The starting design is a 90-residue helical minibinder aimed at a carboxymuconolactone decarboxylase family protein from Runella.

Target sequence: MSKSIPVLIPSEIHSIVDKQYTQVHQLLGKRLALMFGYLIAQSAQSAVFSAFFRKNLLELGENPDLLEVEEDELLVILFGSKIATEGGKIPDELYDALTQRYSQEQVILLVSFATQLVAATMFNATLEVQVEASLQPYVLPEAFRTELCLV

Starting design: MKKRREDDLEDALRRLIERIREIVDKLDPDDPESSRELVRSLLILLQVWNTARRRGRDFRDVEAEYRELADAAIRFFLRIIRRRRERRRR

This is the structural model for those sequences.
């Protein structure tokens, strides 16, 4: 409780993020929505959100270090990751591929969710929000696992 | 065979890029199963890159090389997907 800043986080913002997360689940299904959020959080370097999505993926029975995805799923994951790392500079080819599969309204939802996760990550970093005890086991490893690169 | 070392992210990134090139060279664009290895390898590459960014110290040297290679591999992946959709429409 060394930091409590309730006046700086309006409940309305939290409510909007939760609503959009529910809509992303409805659009993508639970598995892909979790992978989408996980790679956005990881790409944005959020300790809190990465741990949250990693925990949920493990509870679903997925291996978050070796995600198995279809081509369509990778497309969505790449889209979210690029938003988180490139400040909204998305390659035309990637955007076009997304708009061939999703309506404009659906793409806007995906973008809105991704950018809100990034903004919340910046908020958490600025206020030094710590990863809570229940999520500590799911914090991303510092060490890179080179076994994943072996043939 | 190269023995695994402590986190040498540059070597890991180079090996992943080389493996992706090998996968692409053997890829049959008309066989949906042949892209499965490419998809898995791109996801691993993305997560390795995110790990490199978290570690920070040597990131600038690795980031530029990674971005160029990763973007090229992703563009190639998107061309394969587009080609398969166009062939199925015929």
């Amino acid at each position: 409780m060394s930091k409590s800043i309730p006046v700086l986080i309006p409940s309305e913002i939290h409510s909007i993020v939760d609503k959009q997360y529910t809509q992303v689940h409805q659009l993508l299904g639970k598995r892909l929505a979790l992978m989408f959020g996980y790679l956005i959080a990881q790409s944005a370097q959020s300790a809190v959100f990465s741990a949250f999505f990693r925990k949920n993926l493990l509870e679903l029975g997925e291996n978050p270090d070796l995600l198995e995805v279809e081509e369509d799923e990778l497309l969505v994951i790449l889209f979210g990751s690029k938003i988180a790392t490139e400040g909204g500079k998305i390659p035309d080819e990637l955007y076009d591929a997304l708009t061939q599969r999703y309506s404009q309204e659906q793409v806007i939802l995906l973008v809105s969710f991704a950018t809100q996760l990034v903004a919340a990550t910046m908020f958490n970093a600025t206020l030094e929000v710590q990863v809570e005890a229940s999520l500590q086991p799911y914090v991303l490893p510092e060490a890179f696992r080179t076994e994943l690169c072996l043939v | 065979m190269k023995k695994r070392r402590e986190d040498d992210l540059e070597d890991a990134l180079r090996r992943l890029i080389e493996r992706i090139r090998e996968i692409v060279d053997k890829l049959d664009p008309d066989d949906p199963e042949s892209s499965r290895e490419l998809v898995r390898s791109l996801l691993i590459l993305l997560q390795v890159w995110n790990t490199a960014r978290r570690r920070g110290r040597d990131f600038r040297d690795v980031e530029a090389e990674y971005r160029e290679l990763a973007d090229a591999a992703i563009r190639f992946f998107l061309r394969i997907i587009r080609r398969r959709r166009e062939r199925r429409r015929r």

The binder's second helix lays nonpolar side chains against target Leu39, Leu67, Val69 and Leu74, then meets a polar patch at Gln42 and Ser43. Its third helix covers target Leu78 and nearby charged residues, while its first brushes the target's C-terminal tail.

All structures and outcomes here are computed, not measured. Each trial mutates the best design so far, called the parent. Mutated residues are always the binder's, and the partners they touch are the target's.

Trial 1. Asn50 hydrogen-bonds to target Gln42 and Ser43, and Arg84 forms a salt bridge with Glu71. What follows from Asn50 to Gln and Arg84 to Lys?

Prediction: The variant is a poorer predicted binder. Lys84 keeps the salt bridge, but Gln50 hydrogen-bonds only to Ser43, and binder Gln47 also loses its bond to Gln42. The longer amide may fit this polar patch less neatly.

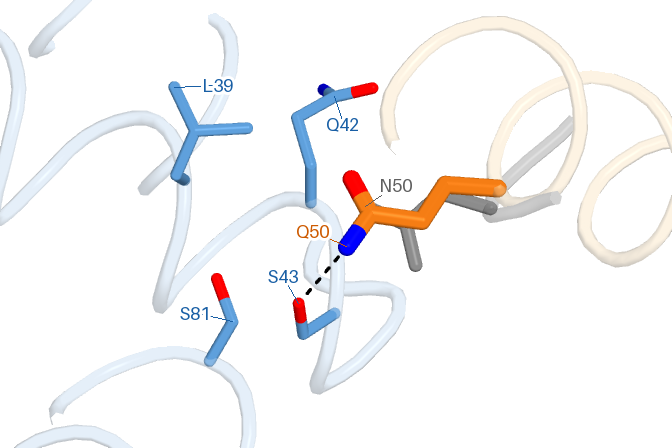
Asn50 to Gln near target Gln42 and Ser43, with the old side chain gray, the new one orange and target residues blue. These views use one predicted model apiece and draw its polar contacts as dashes; the text counts only contacts that most of the models share.

Trial 2. Val39 packs against target Val69, Glu71 and Leu74, while Gln47 hydrogen-bonds to Gln42 and the Pro64 backbone. How do Val39 to Ile and Gln47 to Leu fare?

Prediction: They give a poorer predicted binder. Ile39 loses Val69, and Leu47 rests against Tyr38, Leu39, Gln42 and Asp65 without hydrogen bonds. Either change could be responsible.

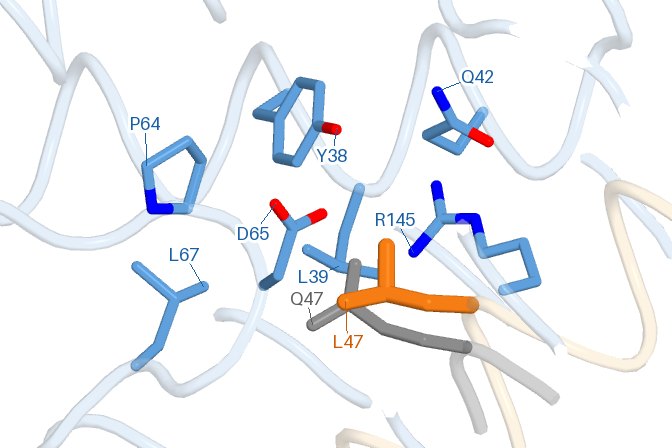
Gln47 to Leu among target Tyr38, Leu39, Gln42 and Asp65.

Trial 3. Gln47 bonds to target Gln42 and Pro64, and Arg54 touches Leu140 and bonds to the Pro141 backbone. What about Gln47 to Ile with Arg54 to Met?

Prediction: This is a better predicted binder and becomes the parent. Ile47 packs against Leu39 and Leu67, and its backbone bonds to Gln42. Met54 spans Gln42, Gln45 and Leu140. Isoleucine's branched shape may suit the nonpolar pair of leucines, though the mutations share the credit.

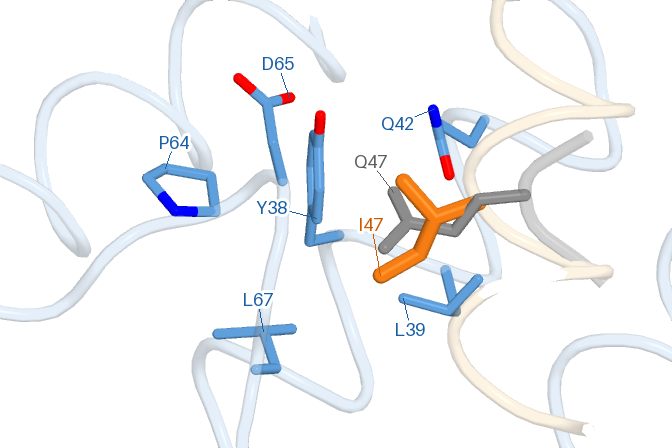
Gln47 to Ile beside target Leu39, Gln42 and Leu67.

Trial 4. Arg5 has no lasting target contact, while Asn50 touches Gln42 and bonds to Ser43. What do Arg5 to Tyr and Asn50 to Leu do?

Prediction: The result is a far poorer predicted binder that cannot be placed reliably on the target. Leucine cannot hydrogen-bond through its side chain, making position 50 the likelier cause.

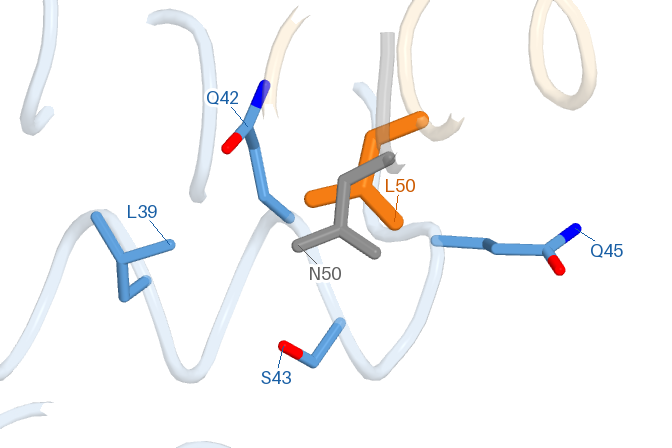
Asn50 to Leu near target Gln42 and Ser43, overlaid on the parent's pose.

Trial 5. Ala12 grazes target Cys149, and Asp71 forms a salt bridge with Lys82. Do Ala12 to Ser and Asp71 to Ser matter?

Prediction: Predicted binding is about the same, and the parent stays. Ser12 still grazes Cys149, while Ser71 has no lasting partner, suggesting the salt bridge is dispensable.

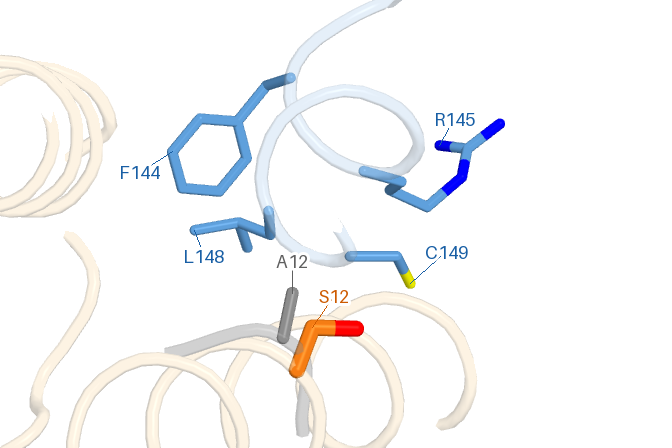
Ala12 to Ser near target Phe144, Leu148 and Cys149.

Trial 6. Ala12 lies lightly against target Cys149, and Arg53 touches and hydrogen-bonds to Gln45. What comes of Ala12 to Lys and Arg53 to Leu?

Prediction: A poorer predicted binder results. Leu53 touches Gln45 without the bond. Lys12 reaches Phe144, while binder Thr51 trades Leu140 and Phe144 for Ala143. Either the lost bond or the disturbed packing could explain it.

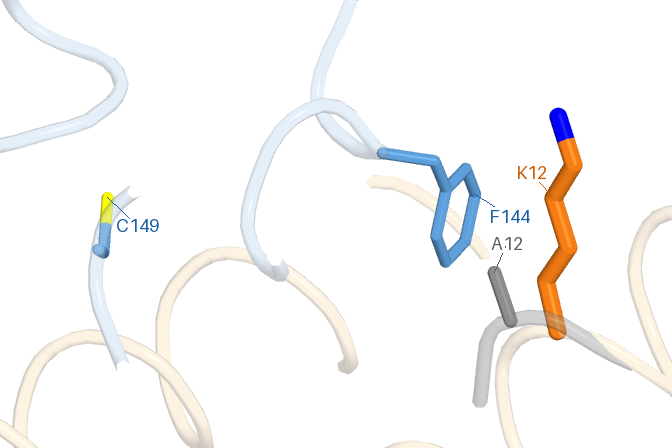
Ala12 to Lys beside target Phe144 and Cys149.

Trial 7. With Ala12 skimming target Cys149 and Asp71 paired with Lys82, what is the effect of Ala12 to Val and Asp71 to Glu?

Prediction: The variant is neither a better nor a poorer predicted binder, and is set aside. Val12 only brushes Phe144 and Cys149. The new glutamate keeps the charge but not the salt bridge, again at no apparent cost.

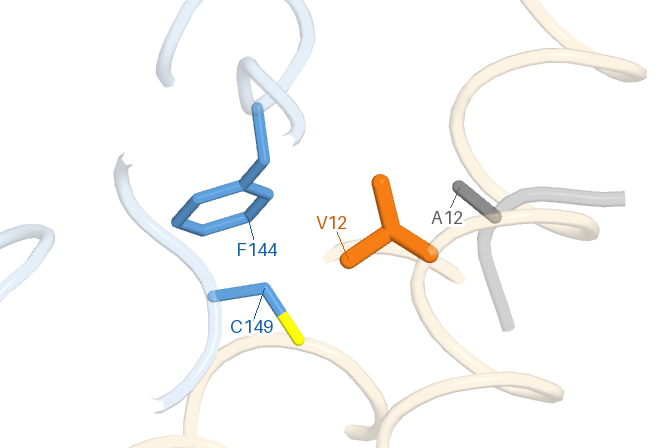
Ala12 to Val near target Phe144 and Cys149.

Trial 8. Leu46 lightly touches target Leu39, Gln42 and Leu78, and Phe77 covers Glu71, Leu74, Leu75 and Leu78. How do Leu46 to Ile and Phe77 to Ser compare?

Prediction: They make a far poorer predicted binder. Ile46 packs against Leu39, but Ser77 reaches only Glu71. Taking the ring off the leucine patch probably does most of the harm.

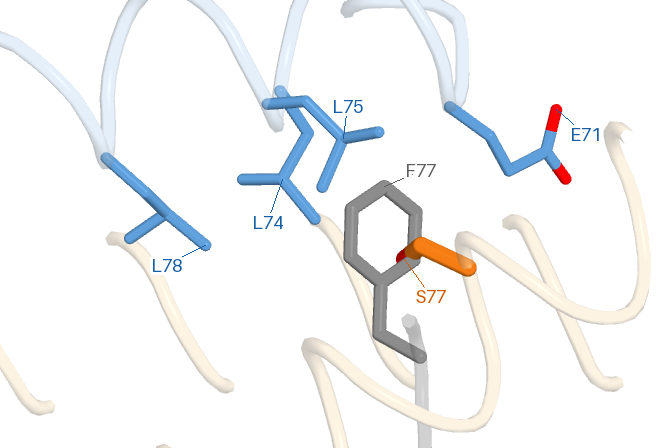
Phe77 to Ser facing target Glu71, Leu74, Leu75 and Leu78.

Trial 9. Leu46 grazes target Leu39, Gln42 and Leu78, and Ile47 packs against Leu39 and Leu67. What happens with Leu46 to Asn and Ile47 to Val?

Prediction: This is a far poorer predicted binder, with no dependable placement. Putting an amide among leucines while shrinking its neighbor plausibly undermines the nonpolar center of the interface.

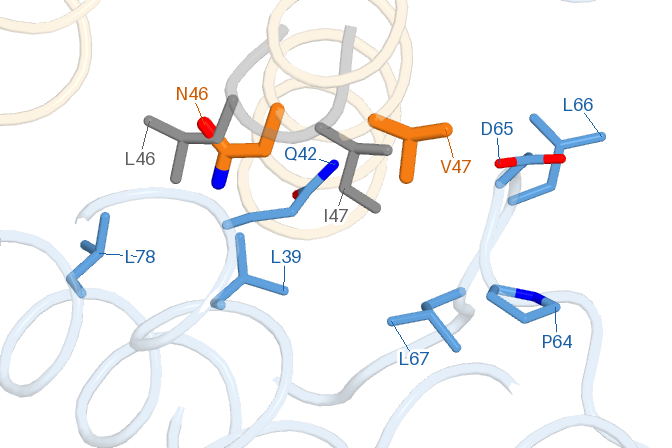
Leu46 to Asn and Ile47 to Val near target Leu39, Gln42 and Leu67, overlaid on the parent's pose.

Trial 10. Arg19 rests on target Val151, and Arg84 pairs with Glu71. Where do Arg19 to Lys and Arg84 to Gly lead?

Prediction: Predicted binding hardly moves, so the parent remains. Lys19 bonds to the Leu150 backbone, and Gly84 has no stable contact. This salt bridge also seems optional.

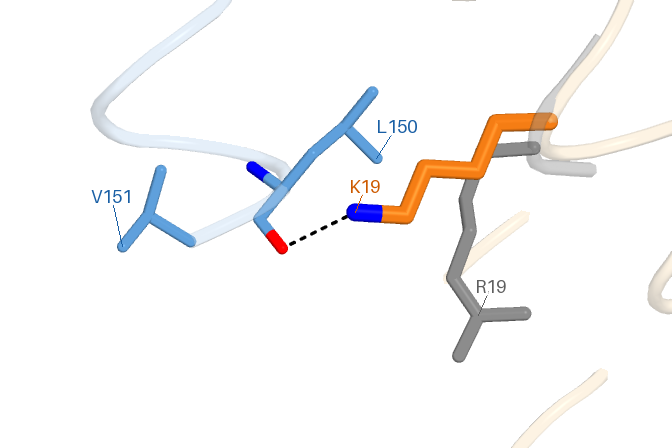
Arg19 to Lys beside target Leu150 and Val151.

Trial 11. Asn50 bonds to target Ser43, and Met54 lies across Gln42, Gln45 and Leu140. What of Asn50 to Glu and Met54 to Ile?

Prediction: The pair yields a far poorer predicted binder. Glu50 touches Gln42 and Ser43 without a hydrogen bond, and Ile54 misses Leu140. An unpartnered charge may be costly here. Every Asn50 replacement has accompanied a decline, though always alongside another mutation.

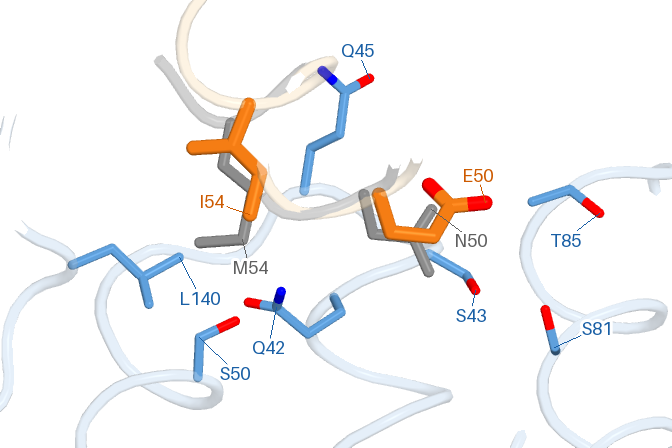
Asn50 to Glu and Met54 to Ile near target Gln42, Ser43, Gln45 and Leu140.

Trial 12. Arg19 touches target Val151, and Ile47 sits against Leu39 and Leu67. How does the design take Arg19 to Trp and Ile47 to Tyr?

Prediction: It is a far poorer predicted binder. Trp19 rests on Leu150. Tyr47 touches Tyr38 and Gln42 and bonds to target Arg54 and Asp65, but leaves both leucines. As with Leu47, missing Leu67 may matter more than the new contacts.

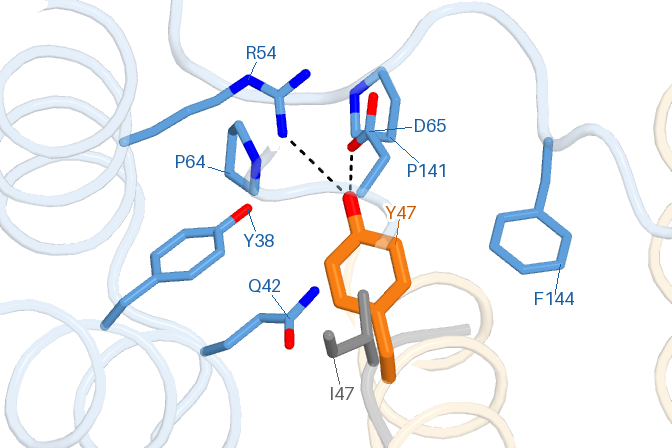
Ile47 to Tyr among target Tyr38, Gln42, Arg54 and Asp65.

Trial 13. Arg55 bonds to the backbone of target Pro141 and Glu142, and Arg85 bonds to Gln100. What do Arg55 to Lys and Arg85 to Ile change?

Prediction: The variant is a comparable predicted binder and is not kept. Lys55 retains the Pro141 bond, and Ile85 simply packs against Gln100. The lost bonds apparently contribute little.

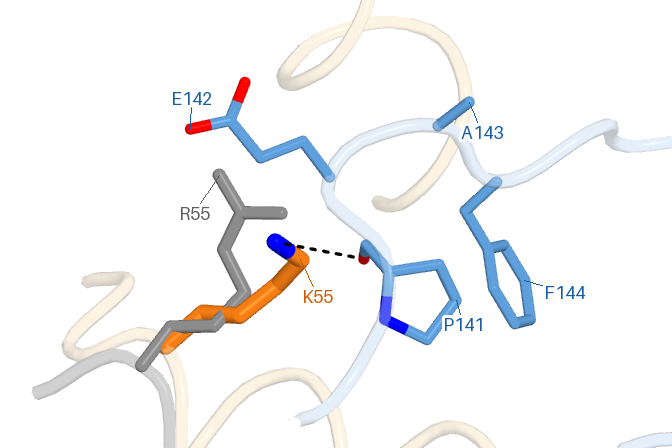
Arg55 to Lys beside target Pro141 and Glu142.

Trial 14. Val48 packs against target Phe144, and Arg84 pairs with Glu71. What is expected from Val48 to Tyr and Arg84 to His?

Prediction: Predicted binding is essentially unchanged, as is the parent. Tyr48 touches Phe144 and Cys149, and His84 hydrogen-bonds to Glu71. Position 48 seems to have room for a ring without clearly gaining from it.

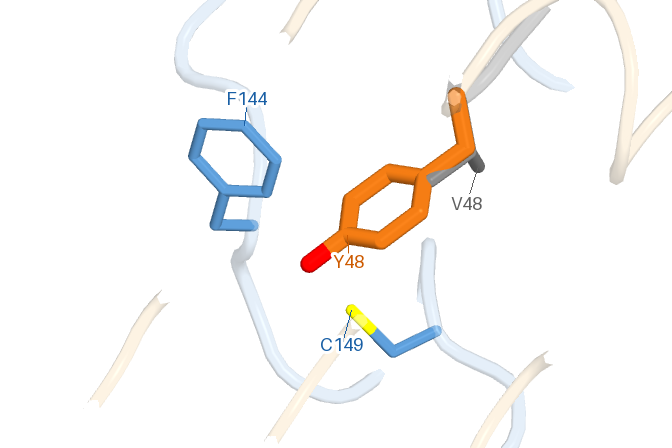
Val48 to Tyr beside target Phe144 and Cys149.

Trial 15. Ile74 touches target Leu78, and Phe77 covers Glu71, Leu74, Leu75 and Leu78. What follows from Ile74 to Arg and Phe77 to Met?

Prediction: The design becomes a far poorer predicted binder, and shifts on the target. Arg74 touches Pro91 and pairs with Glu93, but sits near the like-charged Lys82. Met77 reaches only Glu71. Uncovering the leucine patch again seems the likely cost.

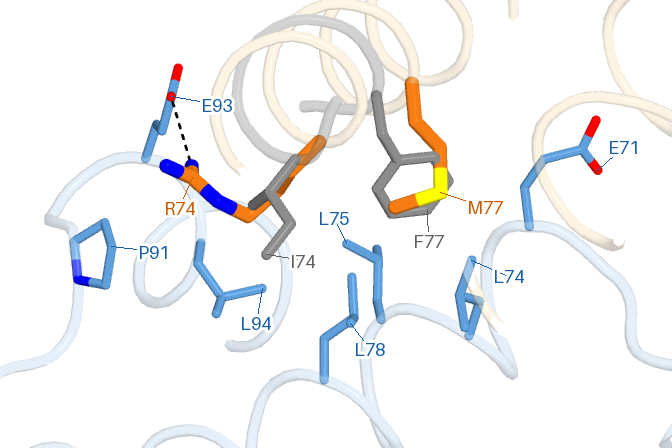
Ile74 to Arg and Phe77 to Met near target Glu71, Leu78, Pro91 and Glu93.

Trial 16. Val48 rests on target Phe144, and binder Leu78 on Glu93 and Leu94. How do Val48 to Ile and Leu78 to His fare?

Prediction: They give a better predicted binder, and both are kept. Ile48 packs against Leu148. His78 lies against Glu93, Asp96 and Ala97 and hydrogen-bonds to Asp96. A polar ring plausibly suits this acidic surface, though neither mutation is tested alone.

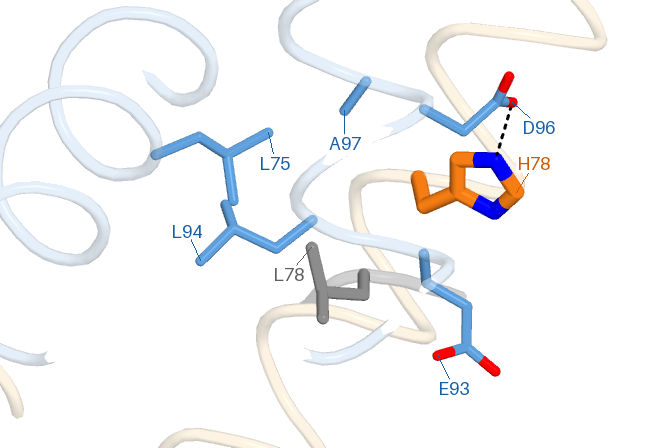
Leu78 to His beside target Glu93, Asp96 and Ala97.

The best design overall carries Gln47 to Ile, Val48 to Ile, Arg54 to Met and Leu78 to His. It is a far better predicted binder than the start, with a confidently modelled interface.

Final design: MKKRREDDLEDALRRLIERIREIVDKLDPDDPESSRELVRSLLILLIIWNTARMRGRDFRDVEAEYRELADAAIRFFHRIIRRRRERRRR

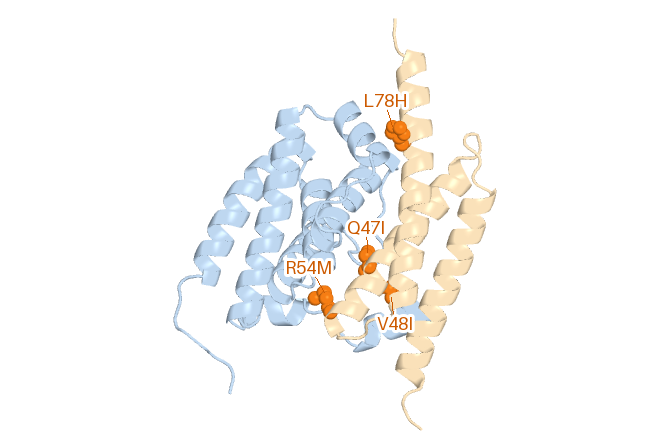
The final complex, with the target pale blue, the binder pale orange and the changed side chains as orange spheres.

For this target, the predictions favor a nonpolar center with well-matched polar neighbors, although paired mutations leave each residue's share uncertain. Binder Val39, Leu43, Leu46 and Ile47 cover target Leu39, Leu67, Val69 and Leu74, while binder Ile74 and Phe77 cover target Leu74, Leu75 and Leu78. Around them, the favored binder residues are a short amide at 50 for target Ser43, methionine at 54 along Gln42 and Gln45, isoleucine at 48 against Leu148, and histidine at 78 facing Asp96. The salt bridges from binder positions 71 and 84 appear expendable. The changes to avoid are replacing binder Asn50 or Phe77, putting a polar side chain at 46 or a charge at 74, and exchanging Ile47 for valine or tyrosine.